An arginine lay at the heart of the target site, on a strand it shared with an isoleucine and a phenylalanine, close to a tyrosine and a loop rich in isoleucine. The target was the Por secretion system C-terminal sorting domain-containing protein of Chishuiella changwenlii, and the binder was a nanobody of 121 residues. All structures were predicted, and every outcome rested on computed interface scores rather than measurement.

Target sequence: MKHVILFLSFFILTLGTASAQSRFDQDKAPISLYPNPASVSFTVKFESPSKINTVAVYSIIGNEVMSKKYEGNSKLNFNIQSLKKGKYIVRVFNNDGSTETLSLIKN

Starting nanobody: QVQLVESGGGLVQAGGSLRLSCAASGFISGLDLMRWYRQAPGKEREWVAAILVGSGSTYYADSVKGRFTISRDNAKNTVYLQMNSLKPEDTAVYYCNVEKYSEDGPSTDYWGQGTQVTVSA

Residues were numbered sequentially along each chain, without an antibody numbering scheme. In the starting model, the nanobody's CDR1 set Leu31 against target Ile60, Gly62 and Ile89, and Leu33 against target Phe93. CDR2 lay over target Tyr58 and the stretch from Gly62 to Glu64, while CDR3 reached target Ile89, Thr99 and Thr101. The framework also took part, with Trp47 covering the target's turn from Asn95 to Gly97. Each design carried one mutation and was compared with the current lead, initially the starting nanobody.

The first design changed leucine 52 to methionine in CDR2 and was predicted to be beneficial. Leucine had rested against target Tyr58, and methionine kept that contact while also reaching target Arg91. Its longer, unbranched side chain probably followed the surface more closely. This design became the current lead.

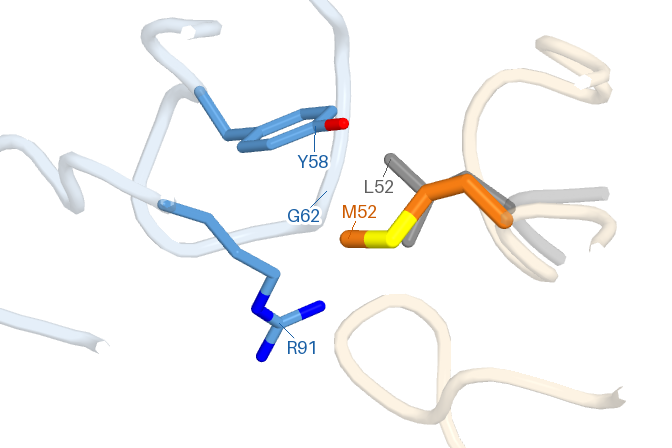
Leucine 52 to methionine beside target Tyr58, Gly62 and Arg91, with the old side chain in gray, the new one in orange and target residues in blue. In every panel, a dashed line is a polar contact in that particular model; some don't hold up in repeat predictions, and the text doesn't count them.

Mutation of the neighboring valine 53 to isoleucine was predicted to be neutral. Neither side chain made lasting contact with the target, so the added carbon apparently had nothing to engage. Valine was retained.

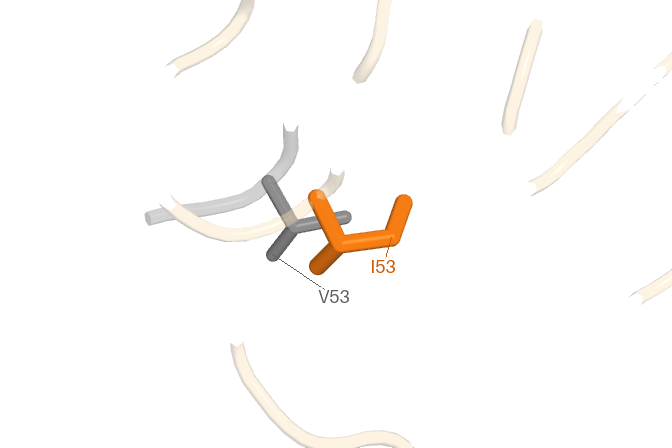
Valine 53 to isoleucine, with no target residue near enough to be drawn.

Serine 55 to threonine, also in CDR2, was expected to reduce affinity. Serine had lain against target Asn63 and Glu64, with its backbone hydrogen-bonded to that of target Gly62. Threonine added contact with target Tyr58 but lost the hydrogen bond, and the nanobody shifted so that its Leu31 left target Ile60. A branch so near the backbone may have fitted poorly here, and the mutation was discarded.

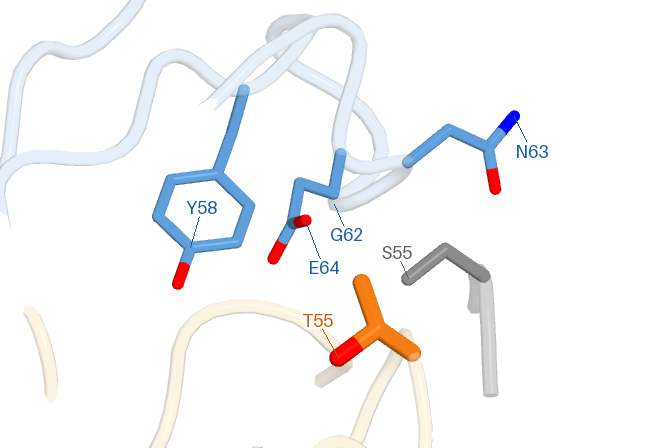
Serine 55 to threonine among target Tyr58, Gly62, Asn63 and Glu64.

Changing serine 55 to arginine left the score about level. Arginine only grazed target Gly62, Asn63 and Glu64, forming no salt bridge with the glutamate, and the backbone hydrogen bond was gone. The contacts did not explain why this loss was tolerated. The current lead kept its serine.

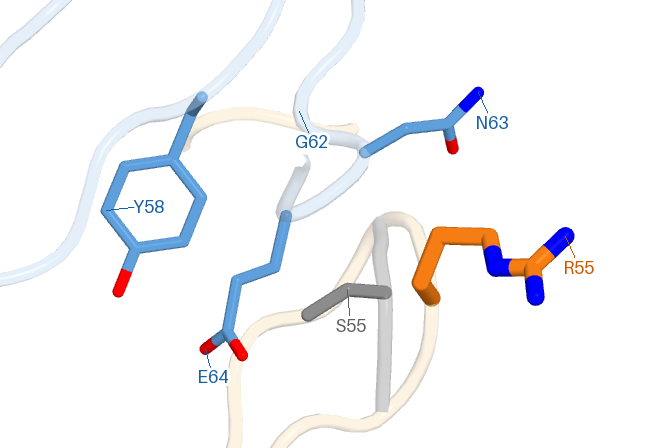
Serine 55 to arginine near target Tyr58, Gly62, Asn63 and Glu64.

Glycine 54 to alanine, in the same loop, was predicted to be neutral. Glycine had merely brushed target Gly62 and Asn63. Alanine settled against Gly62, but the nanobody's Ser55 lost its backbone hydrogen bond to that residue. Gain and loss may have cancelled, and glycine stayed.

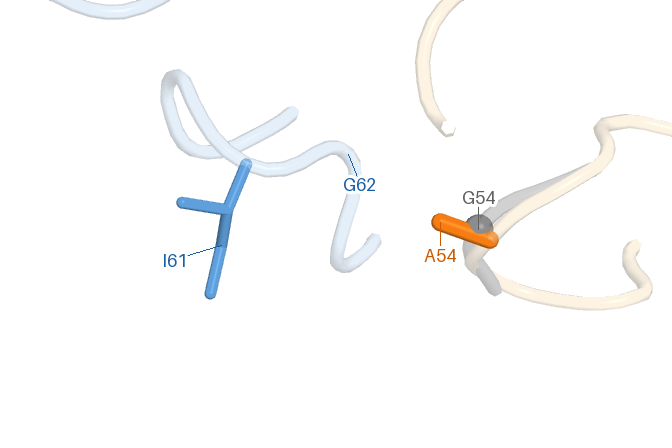
Glycine 54 to alanine beside target Ile61 and Gly62.

In CDR1, arginine 35 to glycine was predicted to be strongly deleterious. Arginine had donated a hydrogen bond to the backbone of target Gly97, and without this side chain the complex could not be modelled reliably. That suggested an anchoring role, so arginine was kept.

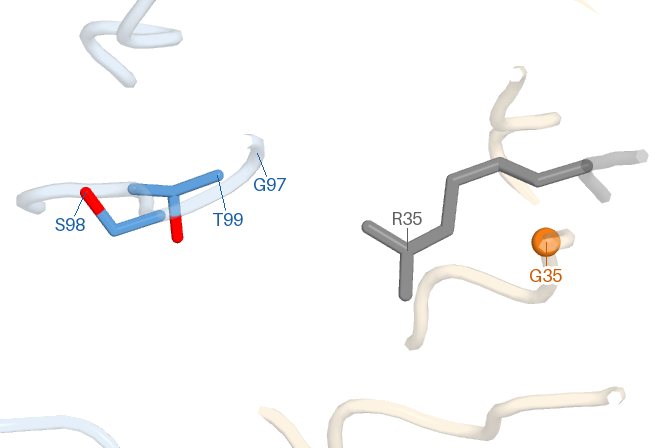
Arginine 35 to glycine opposite target Gly97, Ser98 and Thr99.

Arginine 35 to glutamine was expected to reduce affinity severely, and again no dependable binding arrangement emerged. Glutamine can donate hydrogen bonds, but it is shorter and uncharged. The two substitutions together implied that the link to target Gly97 needed arginine's reach or its guanidinium group, and the current lead was unchanged.

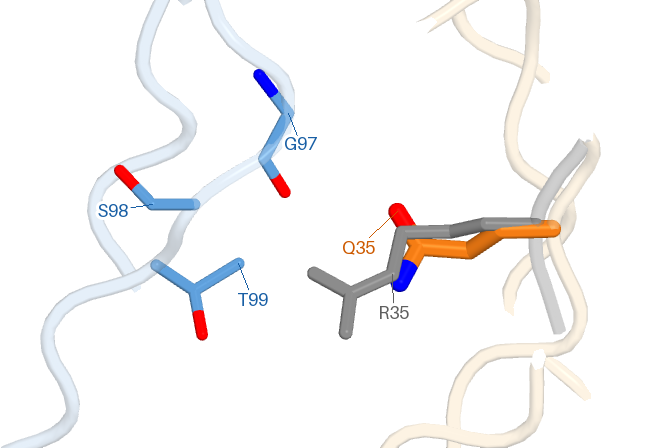
Arginine 35 to glutamine, with the variant laid onto the earlier design's pose near target Gly97, Ser98 and Thr99.

Glycine 30 to threonine, in CDR1, was neither superior nor inferior by the score. Glycine had only skimmed target Ile61 and Gly62, whereas threonine formed a hydrogen bond to the Ile61 backbone. However, the nanobody moved and its Leu31 lost contact with target Ile60, which perhaps offset the new bond. The mutation was not adopted.

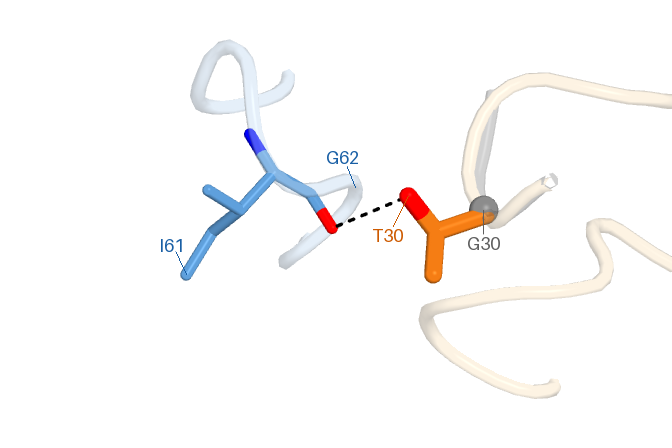
Glycine 30 to threonine next to target Ile61 and Gly62.

Serine 55 to alanine was expected to enhance affinity. Alanine preserved the backbone hydrogen bond to target Gly62 and the contact with Glu64, and in a shifted pose it exchanged target Asn63 for Tyr58. A small nonpolar group plausibly suited the aromatic ring while leaving the backbones paired. The design, carrying Met52 and Ala55, became the current lead.

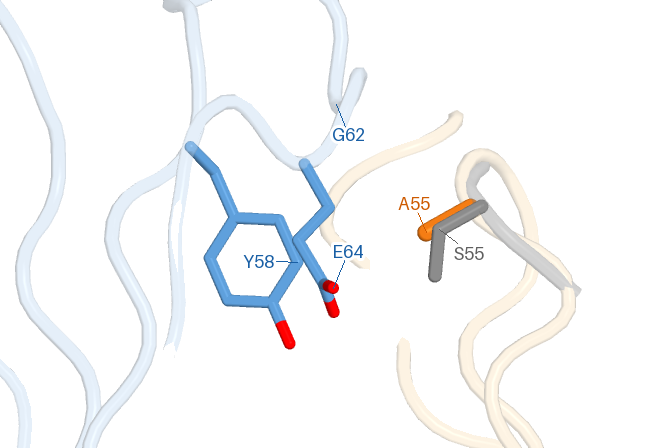
Serine 55 to alanine near target Tyr58, Gly62 and Glu64, with the old binder laid onto the new pose.

In CDR1, leucine 31 to serine was markedly inferior by the score. Leucine had nestled among target Tyr58, Ile60, Gly62 and Ile89, with a hydrogen bond from its backbone to target Arg91. Serine kept that bond and added one to the Ile60 backbone, but gave up the nonpolar contacts. Elsewhere in the nanobody, Tyr101 and Glu103 moved against target Ile60, and Met52 lost a contact it had acquired with target Phe93. The new interactions evidently could not replace a buried hydrophobic side chain, and leucine remained.

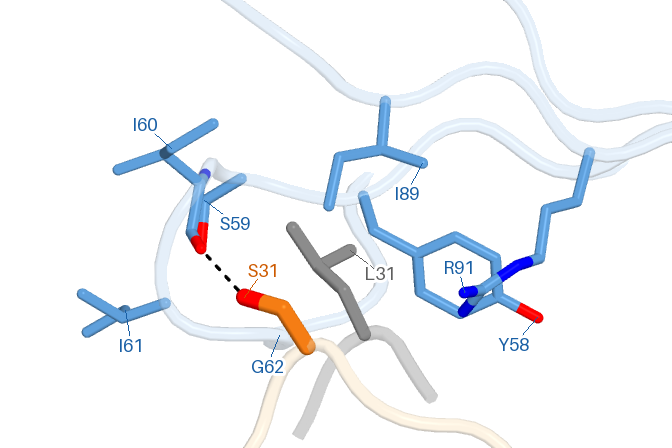
Leucine 31 to serine among target Tyr58, Ile60, Gly62, Ile89 and Arg91.

Leucine 31 to methionine was predicted to be deleterious. Methionine maintained the bond to target Arg91 and the contacts with Tyr58, Gly62 and Ile89, but missed Ile60. Its smaller penalty compared with serine suggested that hydrophobicity supplied part of what this position needed, and leucine's branched shape the rest. It was not carried forward.

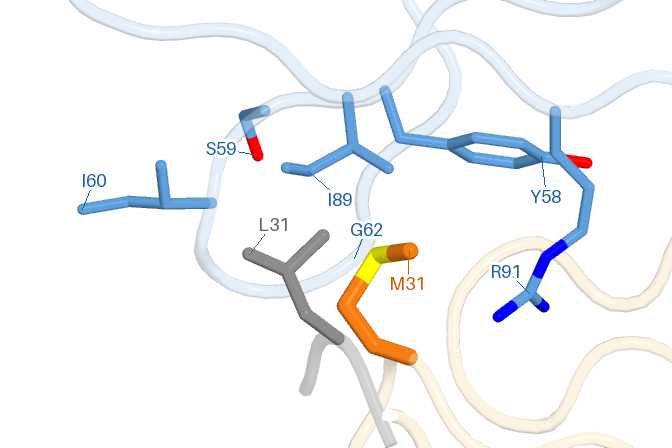
Leucine 31 to methionine among target Tyr58, Ile60, Gly62, Ile89 and Arg91.

In CDR3, serine 102 to histidine was superior by the score. Neither residue touched the target consistently, although the pose changed and the nanobody's Met52 drew away from target Arg91. The contacts did not account for the gain, and an effect on loop conformation was only a possibility. His102 joined the current lead.

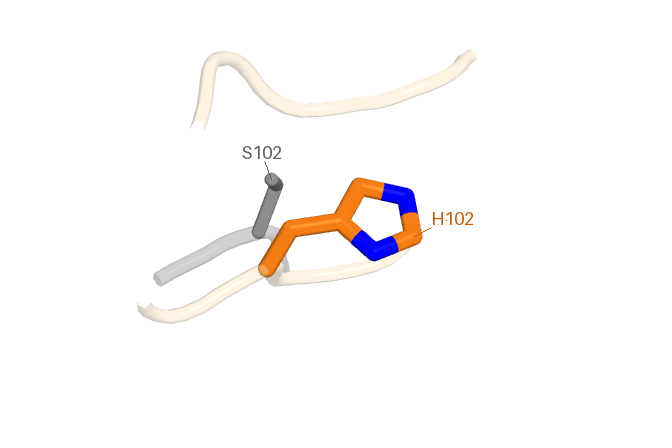
Serine 102 to histidine, with the old binder laid onto the new pose and no target residue close enough to be drawn.

Returning alanine 55 to serine was expected to reduce affinity. Serine retained the backbone hydrogen bond to target Gly62 and the contact with Glu64, but no longer lay against Tyr58. The reversal supported the inference that alanine's advantage came from meeting that ring, and alanine was kept.

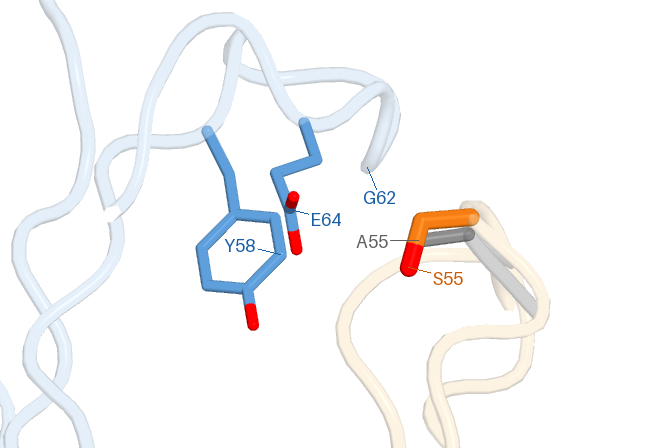
Alanine 55 to serine beside target Tyr58, Gly62 and Glu64.

Tyrosine 101 to alanine, in CDR3, was inferior by the score. The tyrosine had covered target Ile89 and Thr101, whereas alanine made only glancing contact with target Arg91, and the nanobody shifted. A methyl group was presumably too small to span the surface that the ring had occupied. Tyrosine stayed.

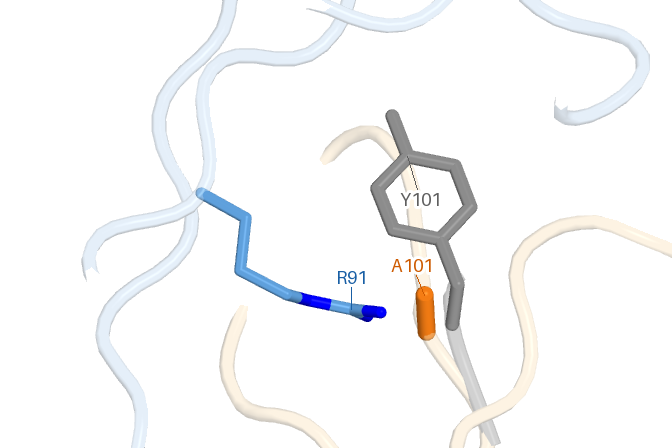
Tyrosine 101 to alanine near target Arg91, with the old binder laid onto the new pose.

Alanine 55 to methionine was predicted to be highly deleterious. Methionine lay against target Asn63, abandoning Tyr58, Glu64 and the backbone bond to Gly62. The nanobody's Tyr59 gained a hydrogen bond to target Glu64, but its Leu31 left target Tyr58 and its Met52 left target Phe93. Size alone was not a sufficient explanation, since arginine had been tolerated in place of serine in an earlier lead. The cost more likely reflected the disturbance of these neighboring contacts, and the mutation was rejected.

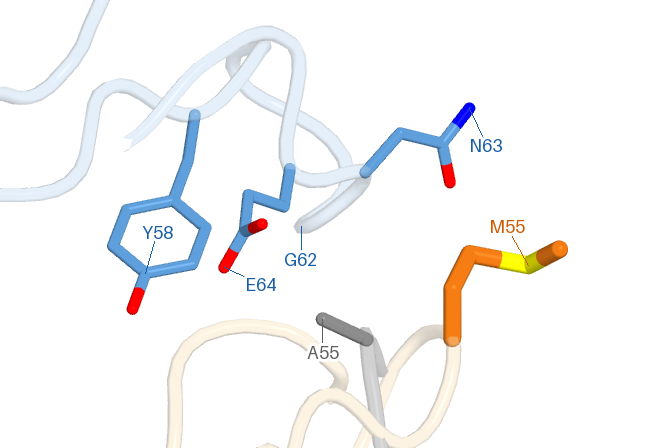
Alanine 55 to methionine near target Tyr58, Gly62, Asn63 and Glu64.

Reverting methionine 52 to leucine was expected to reduce affinity substantially. Methionine now bridged target Tyr58 and Phe93, while leucine reached only Tyr58. The nanobody's Leu31 also lost target Ile89, and its Ala55 lost target Tyr58. These residues seemed to fit as a cluster that depended on methionine's reach, so Met52 was retained.

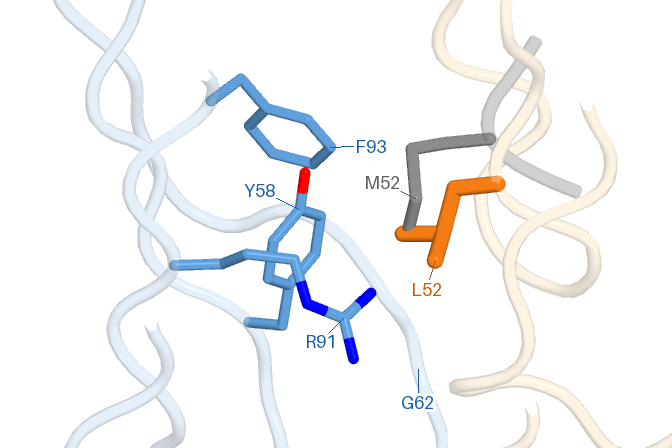
Methionine 52 to leucine among target Tyr58, Gly62, Arg91 and Phe93.

Tyrosine 101 to arginine was far inferior by the score. Arginine touched target Thr101 and hydrogen-bonded to it, but lost Ile89 and brought a positive charge close to target Arg91. The nanobody's Leu31 also parted from target Tyr58. Repulsion, added to the loss of the ring, could explain why this design fared worse than the alanine variant. The current lead kept Tyr101.

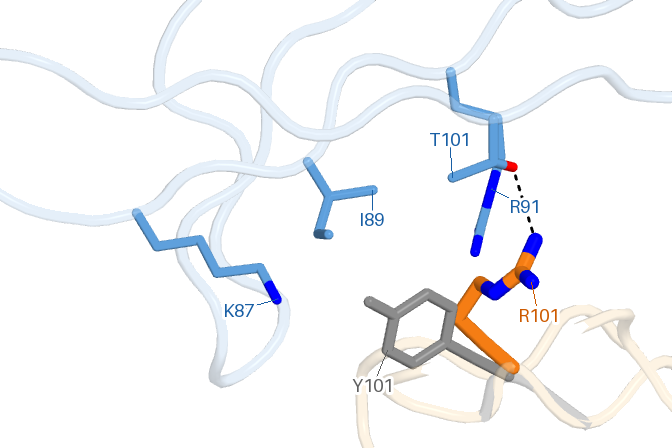
Tyrosine 101 to arginine near target Lys87, Ile89, Arg91 and Thr101.

Further along CDR3, serine 107 to lysine was predicted to be beneficial. Serine had made no persistent contact, whereas lysine formed hydrogen bonds to both the backbone and the side chain of target Thr99. Its length probably let it reach polar groups that serine could not, with no loss of contacts elsewhere. This design became the current lead.

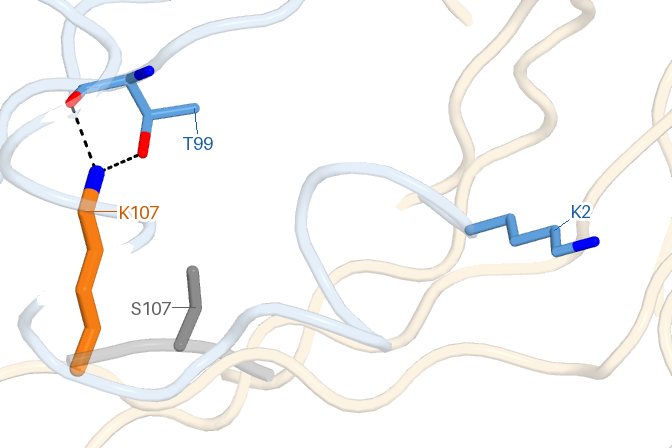
Serine 107 to lysine near target Lys2 and Thr99.

Glycine 30 to glutamate was expected to reduce affinity. Like glycine, glutamate made only faint contact with target Ile61 and Gly62, and the nanobody's Leu31 lost its contact with target Tyr58. Unlike the tolerated threonine, it gained no hydrogen bond to compensate for unsettling its neighbor, which may explain the difference. Glycine was retained.

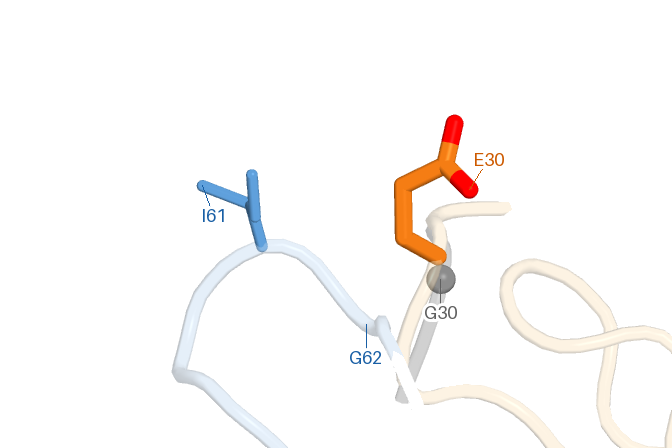
Glycine 30 to glutamate beside target Ile61 and Gly62.

The best design overall therefore combined four mutations: leucine 52 to methionine, serine 55 to alanine, serine 102 to histidine and serine 107 to lysine. It was far superior to the starting nanobody by the score, and its interface was predicted with confidence.

Final nanobody: QVQLVESGGGLVQAGGSLRLSCAASGFISGLDLMRWYRQAPGKEREWVAAIMVGAGSTYYADSVKGRFTISRDNAKNTVYLQMNSLKPEDTAVYYCNVEKYHEDGPKTDYWGQGTQVTVSA

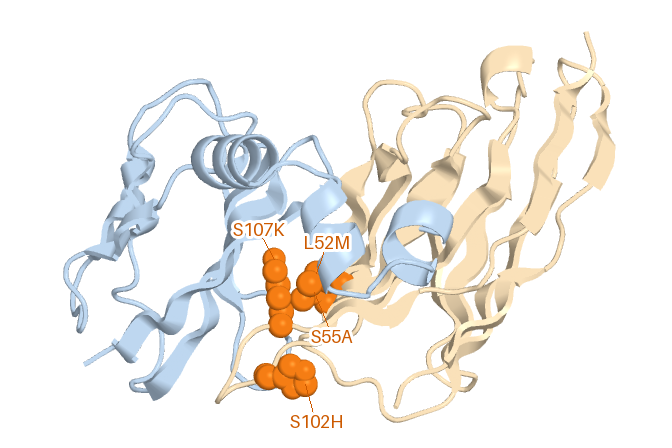
The final complex, with the target in pale blue, the nanobody in pale orange and side chains that differ from the start as orange spheres.

The predictions favored a binder that covered the nonpolar surface of target Tyr58, Ile60, Ile89 and Phe93 with well-matched shapes. On the nanobody, that meant a branched leucine at 31, a long, flexible methionine at 52 and an aromatic tyrosine at 101. Position 55 did best with alanine, which met target Tyr58 while its backbone paired with target Gly62. Among the polar contacts, the models favored Arg35 reaching the backbone of target Gly97 and Lys107 reaching target Thr99. They also preferred histidine at 102, for reasons the contacts did not reveal.

Other nanobody residues contributed to the final interface but were never varied. Leu33 and Tyr59 lay against target Phe93, Trp47 covered the turn at target Asp96, Ser57 and Glu99 hydrogen-bonded to target Glu64 and Thr99 respectively, and Glu103 formed a salt bridge with target Lys87.

The predictions disfavored shortening the nanobody's Arg35, shrinking Leu31 or Tyr101, placing threonine or methionine at 55 or glutamate at 30, and bringing a positive charge from position 101 toward target Arg91. Above all, they favored additions that left the hydrophobic cluster intact, since new hydrogen bonds gained at its expense brought no predicted benefit.